The surface covered by the binder, a nanobody, comprised a β-strand, the neighbouring helices and a loop near the C-terminus of an endonuclease domain-containing protein from Brevundimonas. All structures and outcomes described here were computed, and no affinity was measured.

Target sequence: MSLPEVLLWGCLRRGGLQGLKFRRQHAIGSYILDFYCASARLAVEVDGEFHGDADQARHDLVRTHWLSEQGIQVLRIAARDVLDEKTRPDVLDAIVHAAAPSTPPGSPSPTNGGG

Starting nanobody sequence: QVQLVESGGGLVQAGDSLRLACAASGITLSRYTVGWFRQAPGKEREYIARIDRDDDKTYYADSVKGRYTISRDNAKNTAYLQMNSLKPEDTANYYCAATLFEDDGNFEASIPYWGQGTQVTVSS

Modelled complex:
């Protein structure tokens, strides 16, 4: 794990973020998710790799689409936002909010749950 | 606690202009990408505008391009949507949204924070 992944795991492990149960390196389909909360169907991934390669960008789009079809939301976090102790709390609060059992206002609820 | 509160909606006539505001509390809005969405009755929610964090680059849906302008005032912790040349088909609930997560092809899915919405009704 990279340094930002280590820092984030330190916050997520053992229900440390408001009791949310995250697993590391969760395998699903042909993919491995950095951190996954099954109850919220929420993946959190630190974006620390350069993705200027066209083949890598195509693979990332395919992966994101497939996960969305499984009802899994993927939040990608810039490494700098995890590394900076002033912005890390903002990241953690946003994860908690995204994991809450709710839908955006005005959403036709069940059809957006795939997300 | 994070709140996004929209204001400025109302009933206007076709051809009118209207300015929506999205006031944020609990976050420093300049650190966030801000988006505007709208949902007309019986339709799916539509992504219409975004202003990116860091560089303030803007994006617009084709349905509003040239008529709408997104901006923000960091001193007031507020984002704006200027809507010109309004048409009856612009009638909708308008929602502001904020995220610090990266967009990887589905911007709406990256958003943790939503406002409650403000109604815009454009009569013919």
């Amino acid at each position: 794990m990279s340094l930002p992944e280590v820092l984030l795991w330190g916050c997520l492990r053992r229900g440390g973020l408001q009791g949310l149960k995250f697993r590391r390196q969760h395998a699903i389909g042909s993919y491995i998710l950095d951190f996954y909360c099954a109850s919220a169907r929420l993946a959190v991934e630190v974006d620390g790799e350069f993705h200027g390669d066209a083949d890598q960008a195509r693979h990332d789009l395919v992966r994101t689409h497939w996960l969305s079809e499984q009802g899994i939301q993927v939040l990608r976090i810039a490494a700098r936002d995890v590394l900076d102790e002033k912005t890390r709390p903002d990241v953690l609060d946003a994860i908690v909010h995204a994991a809450a059992p709710s839908t955006p206002p005005g959403s036709p609820s069940p059809t957006n749950g795939g997300g | 606690q994070v709140q996004l509160v929209e204001s400025g909606g109302g009933l206007v006539q076709a051809g009118d202009s209207l300015r929506l505001a999205c006031a944020a509390s609990g976050i420093t809005l300049s650190r966030y990408t801000v988006g505007w969405f709208r949902q007309a009755p019986g339709k799916e929610r539509e992504y219409i505008a975004r202003i990116d964090r860091d560089d303030d680059k803007t994006y617009y849906a084709d349905s509003v391009k040239g008529r709408y302008t997104i901006s923000r005032d960091n001193a007031k912790n507020t984002a704006y949507l200027q809507m010109n040349s309004l048409k009856p088909e612009d009638t909708a609930n308008y929602y502001c949204a904020a995220t610090l997560f990266e967009d990887d092809g589905n911007f709406e899915a990256s958003i943790p924070y939503w406002g409650q919405g403000t109604q815009v009704t454009v009569s013919s």

Residues are numbered sequentially along each chain, without an antibody numbering scheme. In the starting model, CDR3 lay against target strand residues Q73 to I77 and the helix bearing D90 to H97. CDR1 and CDR2 formed salt bridges with target D90, R80 and D81, while the framework met the target's P104 to G106 loop. Each variant was made by mutating the current lead, initially the starting nanobody.

P112A replaced a CDR3 proline that rested against target A94 and hydrogen-bonded through its backbone to H97. Built from the current lead, the variant was predicted to be much the weaker binder. It could not be placed reliably on the target. In this sequence, the proline ring may have helped hold the loop in shape.

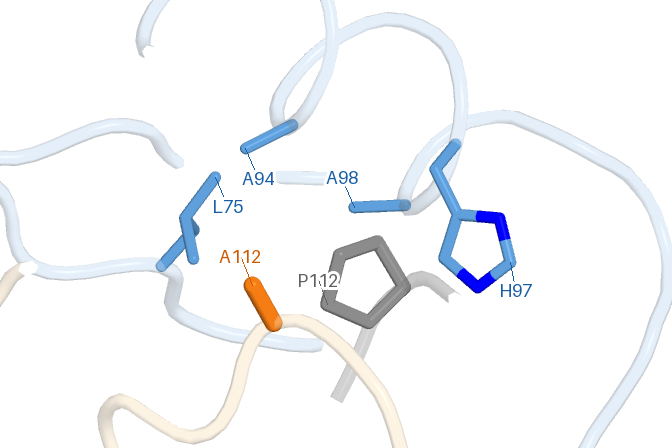
P112A near target L75, A94, H97 and A98, with the old side chain in gray, the new one in orange and target residues in blue. These views use one predicted model apiece and draw its polar contacts as dashes; the text follows the consensus of the predictions, so the two can differ.

A109K lengthened a CDR3 residue whose backbone hydrogen-bonded to target Q73. The variant was classed as affinity-preserving in the prediction, and the lead stayed unchanged. K109 kept the bond and added no contact, as would be expected for an interaction that uses only the main chain.

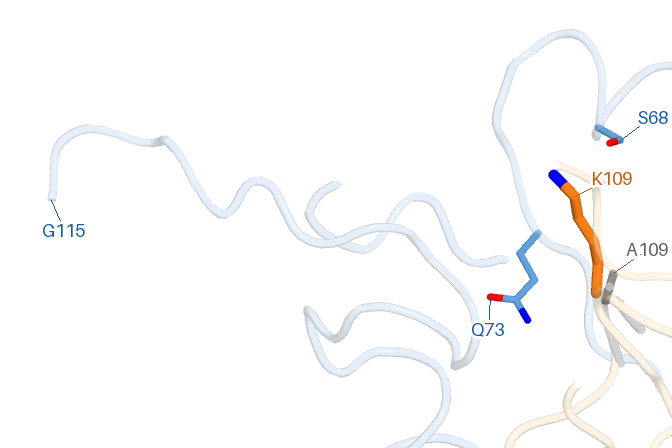
A109K near target S68, Q73 and G115.

F101W and E102I altered the middle of CDR3. F101 sat against target L75, R76, I77 and A94, while E102 lay along R76 and shared a backbone hydrogen bond with it. The variant was expected to bind far more weakly than the current lead. No dependable model of the complex emerged, and the loss could not be assigned to either mutation.

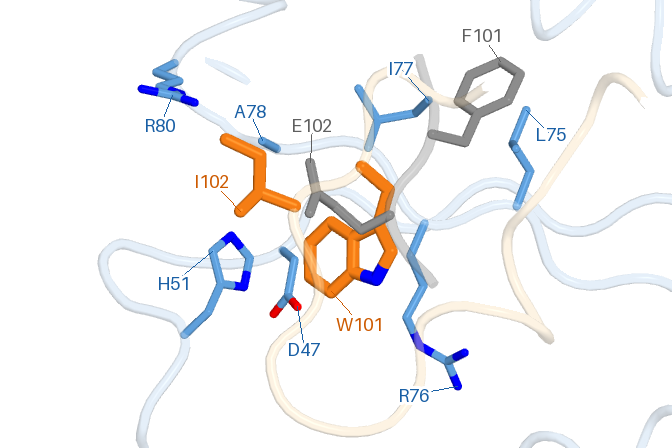
F101W and E102I near target D47, L75, R76, I77 and A78.

R53K in CDR2 was combined with E102I, D104L and A109H in CDR3. R53 formed a salt bridge with target D81 close to the like-charged R80, and E102 ran along target R76. D104 contacted target T64 and R76, hydrogen-bonding to the former, and A109 bonded to Q73. This mutant was predicted to bind more avidly than the current lead and replaced it, carrying all four mutations forward.

K53 behaved as the arginine had. I102 kept the backbone bond and extended its contacts to target D47 and A78, L104 leaned on R76, and H109 only grazed Q73 and L75. Elsewhere, binder R31 reached target T87 and binder I111 reached Q73 and A98, while binder Y113 let go of A94. Replacing two acids with aliphatic side chains may have improved packing around the strand and lowered the cost of burying charge, although no mutation was tested separately.

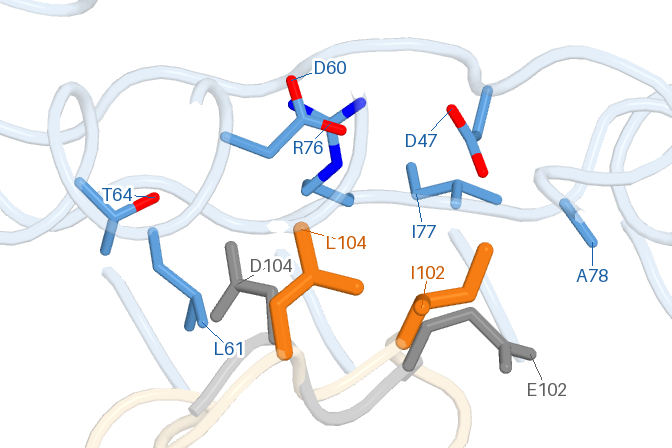
E102I and D104L near target D47, T64, R76 and A78.

Y32E in CDR1 accompanied G105D, H109Y and Y113F in CDR3. Y32 brushed target D90, G105 had no consistent partner, H109 grazed Q73 and L75, and Y113 rested on H97. According to the prediction, the variant bound far worse than the current lead. Its position on the target was uncertain. A new acid near target D90 could have been repelled, but the other mutations may have mattered as much.

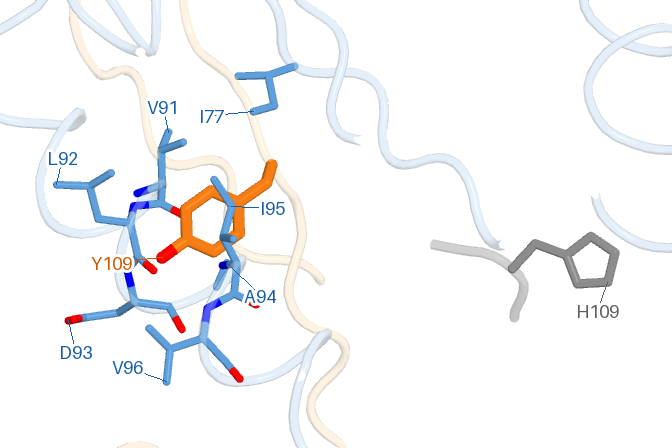
H109Y, with the variant laid onto the earlier design's pose, shown with target I77, V91, D93 and A94.

D54W removed the CDR2 salt bridge to target R80, and H109A shortened the CDR3 side chain grazing Q73 and L75. The resulting variant was predicted to be a much weaker binder than the current lead. No trustworthy complex was obtained, leaving no contacts from which to explain the loss.

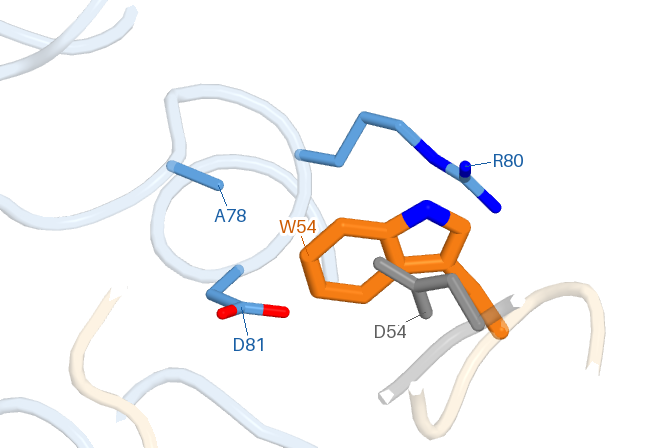
D54W near target A78, R80 and D81.

D54W was next combined with L100N, I102V and I111H in CDR3. D54 paired with target R80, L100 lay against D90 and V91, I102 covered D47, R76 and A78, and I111 touched Q73, L75 and A98. The computation marked the combination as strongly affinity-lowering. It yielded no reliable binding mode. Smaller or more polar side chains may have thinned the hydrophobic face of CDR3, though their individual effects were unresolved.

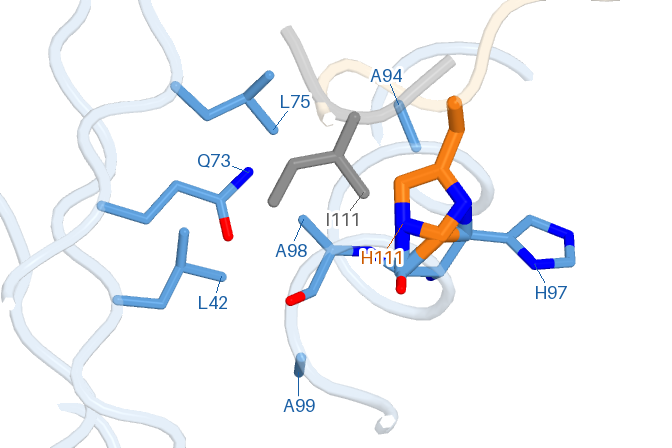
I111H near target Q73, L75, H97 and A98.

F101W alone enlarged the aromatic ring lying against target L75, R76, I77, A94 and I95. Binding was expected to be on par with the current lead, which was retained. W101 kept these contacts and also reached target V44. This largely hydrophobic site between strand and helix apparently had room for the larger ring but gained little from it. The earlier loss with F101W and E102I therefore seemed to depend on the surrounding sequence.

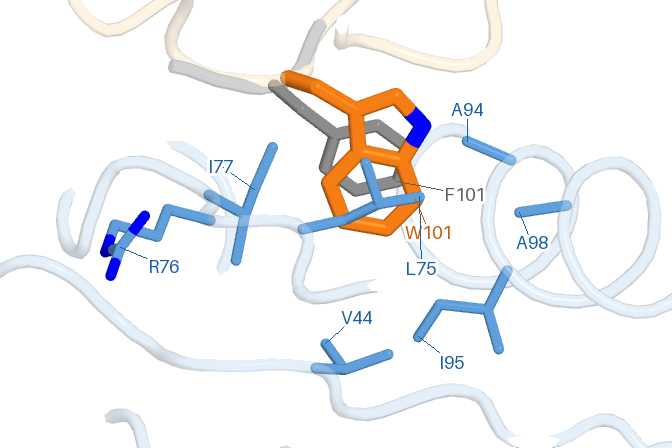
F101W near target V44, L75, I77, A94 and I95.

I111F and Y113H changed the end of CDR3, where I111 touched target Q73, L75 and A98 and Y113 rested on H97. The mutant was predicted to bind far less avidly than the current lead. The nanobody shifted, leaving F111 with a backbone hydrogen bond to target H97 and H113 hydrogen-bonded to D90. Binder R31 left target T87 and D90 for salt bridges with D81 and D84, near the like-charged R80, and framework Q39 no longer rested against target G106. The new polar contacts apparently did not make up for the original fit.

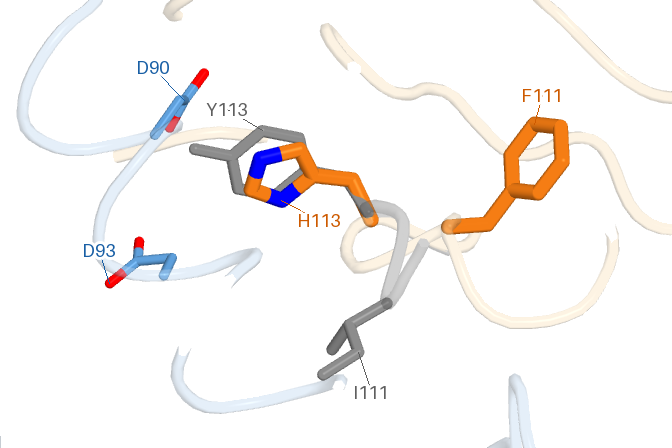
I111F and Y113H near target D90 and D93, with the old binder laid onto the new pose.

L104I and G105T placed β-branched residues side by side in CDR3, where L104 leaned on target R76 and G105 made no lasting contact. The prediction had this variant binding far worse than the current lead. Neither new residue engaged the target consistently, and the nanobody moved. Binder F101 lost target R76, and framework Q39 and R45 lost contacts with target G106 and P105. Branching close to the backbone may have restricted the shapes available to CDR3.

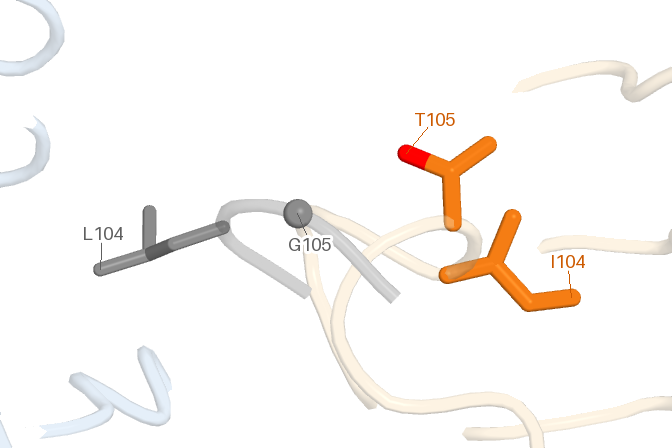
L104I and G105T, with the old binder laid onto the new pose and no target residue close enough to be drawn.

Y32L, D54E, L100I and Y113V spanned all three CDRs. Y32 brushed target D90, D54 paired with R80, L100 lay against D90 and V91, and Y113 rested on H97. Derived from the current lead, this variant was modelled as by far the weaker binder. It had no well-defined placement. D54E preserved charge and L100I preserved hydrophobicity, so altered shape or the loss of the two aromatic rings may have been responsible.

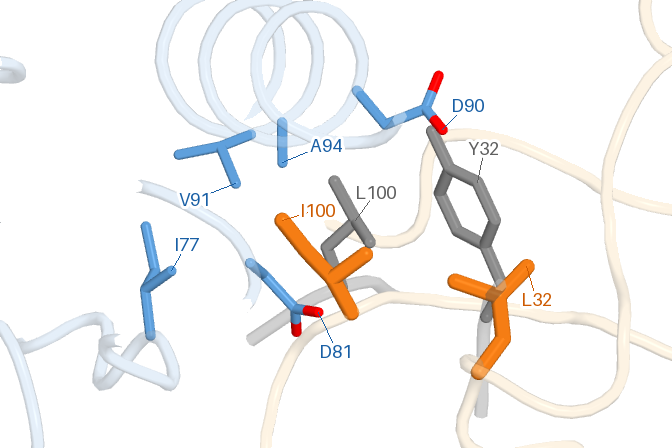
L100I and Y32L near target I77, D90, V91 and A94.

K53H changed the CDR2 lysine that paired with target D81 near R80, and L104M changed the CDR3 leucine on target R76. The pair was computed to be strongly affinity-lowering. In a displaced complex, H53 made a hydrogen bond to D81 in place of the salt bridge, M104 found no stable partner, and binder R31 lost its salt bridge to target D90. Histidine is mostly uncharged at neutral pH and probably suited D81 less well, although the methionine could also have contributed.

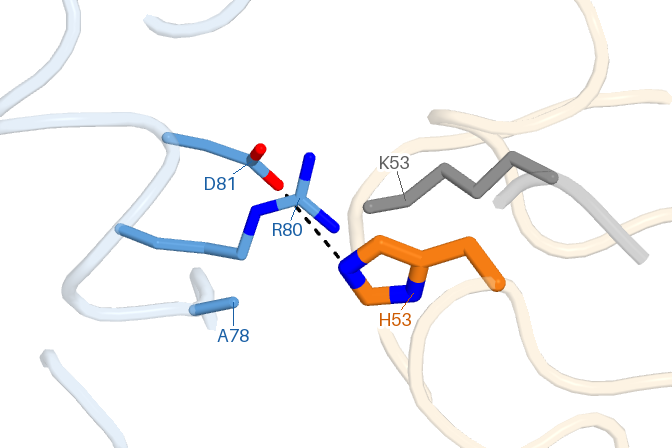
K53H near target A78, R80 and D81.

R31Y, D54K, F101R and S110K again involved all three CDRs. R31 contacted target K86 and T87 and paired with D90, D54 paired with R80, F101 occupied the site around L75 and I77, and S110 skimmed L75. Much weaker binding than that of the current lead was expected. The complex could not be modelled with confidence. Plausible causes included the loss of both salt bridges, a lysine facing target R80 and a charge in the hydrophobic site.

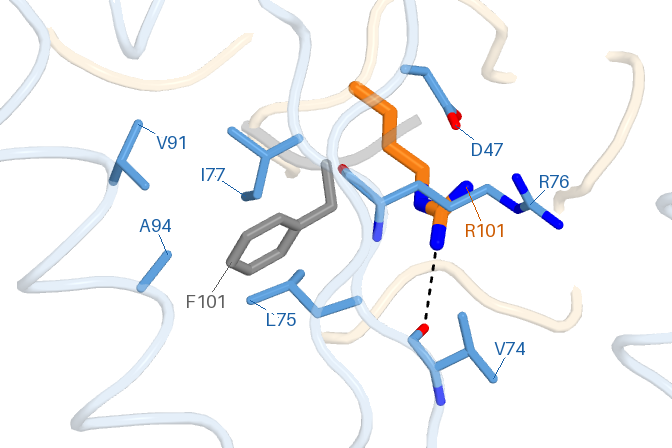
F101R near target L75, R76, I77, V91 and A94.

K53R and D54W altered adjacent CDR2 residues, which formed salt bridges with target D81 and R80, respectively. The mutant was predicted to bind more avidly and became the current lead. R53 kept the bridge to D81 without the close approach to R80, W54 lay against target A78 and R80, and binder Y113 regained its contact and backbone-directed hydrogen bond with target A94. An indole ring can lie flat against an arginine side chain, which may have compensated for the lost charge pair. Both earlier W54 variants had carried K53 and additional CDR3 mutations, so any benefit appeared to depend on context.

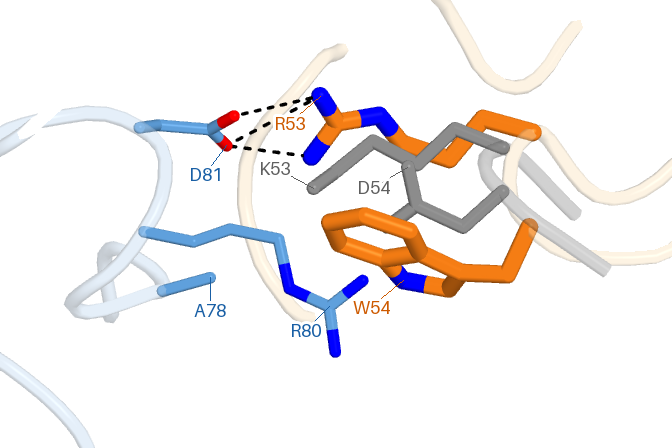
D54W and K53R near target A78, R80 and D81.

Y32N was combined with L104Y, I111Y and Y113N. Y32 brushed target D90, L104 now touched D60, L61 and R76, I111 met Q73, L75 and A98, and Y113 engaged A94 and H97. By prediction, the variant bound far worse than the current lead. No credible arrangement with the target was found. Tyrosines may have crowded the two aliphatic sites, while asparagines offered less surface than the rings they replaced.

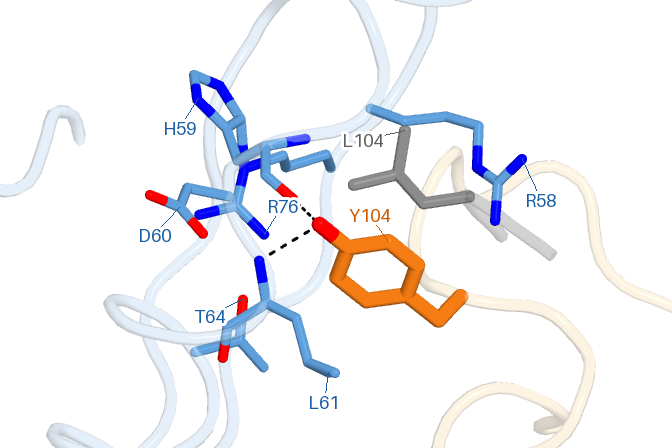
L104Y near target D60, L61, T64 and R76.

D52S changed a CDR2 residue with no persistent target contact, and I111A truncated the CDR3 side chain against target Q73, L75 and A98. Compared with the current lead from which it was built, the variant was predicted to be much the weaker binder. The nanobody repositioned, with S52 hydrogen-bonding to target D53 and A111 making only a backbone bond to H97. Binder W54 and I102 reached target F50, and I102 also met I77, but framework Q39, R45 and Y95 lost contacts with the target loop. Removing the isoleucine may have unseated CDR3, although D52S could not be excluded.

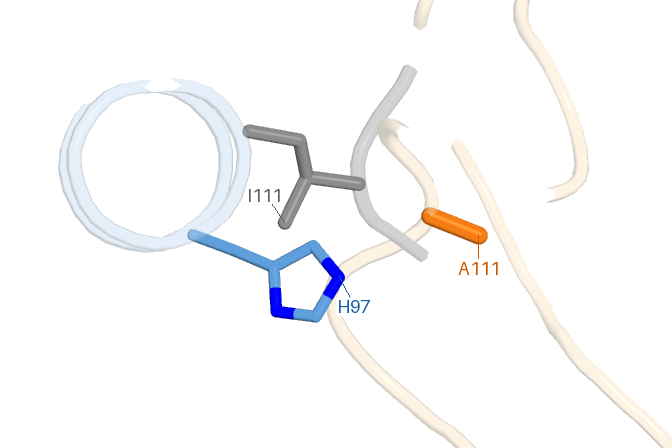
I111A near target H97, with the old binder laid onto the new pose.

P112A was applied to the current lead, in which the proline made only its backbone hydrogen bond to target H97. The mutation was computed to be affinity-enhancing and was retained. A112 kept that bond and binder Y32 settled against target D90, while binder F101, L104 and I111 lost contact with target R76, L61 and Q73, respectively. These changes did not clearly explain the gain. The contrast with P112A in the starting nanobody suggested that the intervening mutations had made the proline dispensable.

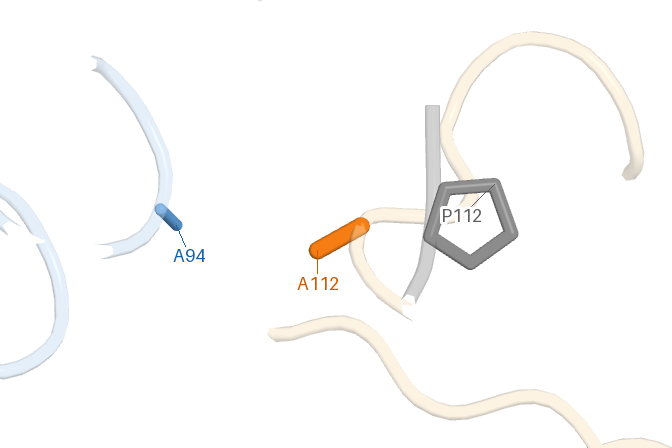
P112A near target A94.

This variant was the best design overall, with a confidently modelled interface and far stronger predicted binding than the start. It differed by D54W, E102I, D104L, A109H and P112A, position 53 having returned to arginine.

Final nanobody sequence: QVQLVESGGGLVQAGDSLRLACAASGITLSRYTVGWFRQAPGKEREYIARIDRWDDKTYYADSVKGRYTISRDNAKNTAYLQMNSLKPEDTANYYCAATLFIDLGNFEHSIAYWGQGTQVTVSS

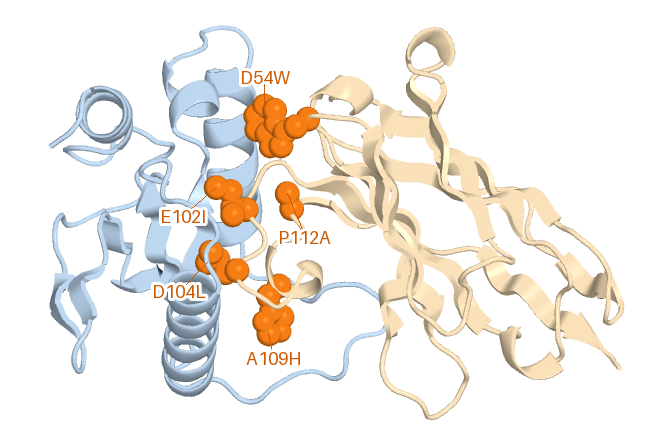
The whole final complex, with the target in pale blue, the binder in pale orange and side chains that differ from the start as orange spheres.

Overall, the predictions favored a hydrophobic CDR3 laid along the target strand and adjoining helix. Binder position 101 accepted phenylalanine or, in a suitable background, tryptophan against target L75, I77 and A94. It was flanked by L100 against target D90 and V91, by I102 with its backbone bond to target R76, and by L104 beside that same arginine. Around this core, the favored designs kept R31 paired with target D90, arginine or lysine at 53 paired with D81, and Y113 against H97. Framework Q39, R45, Y95 and W114 held the target's P104 to G106 loop. Tryptophan at 54, facing target R80, and alanine at 112 were favored only in particular backgrounds, while position 109 accepted alanine, lysine or histidine.

The predictions argued against changes that displaced the nanobody from target D90 or the C-terminal loop, even when new contacts formed. They also disfavored every variant that replaced binder Y32, L100, L104, G105, I111 or Y113, or that put a charge at 101, although none of these changes was tested alone.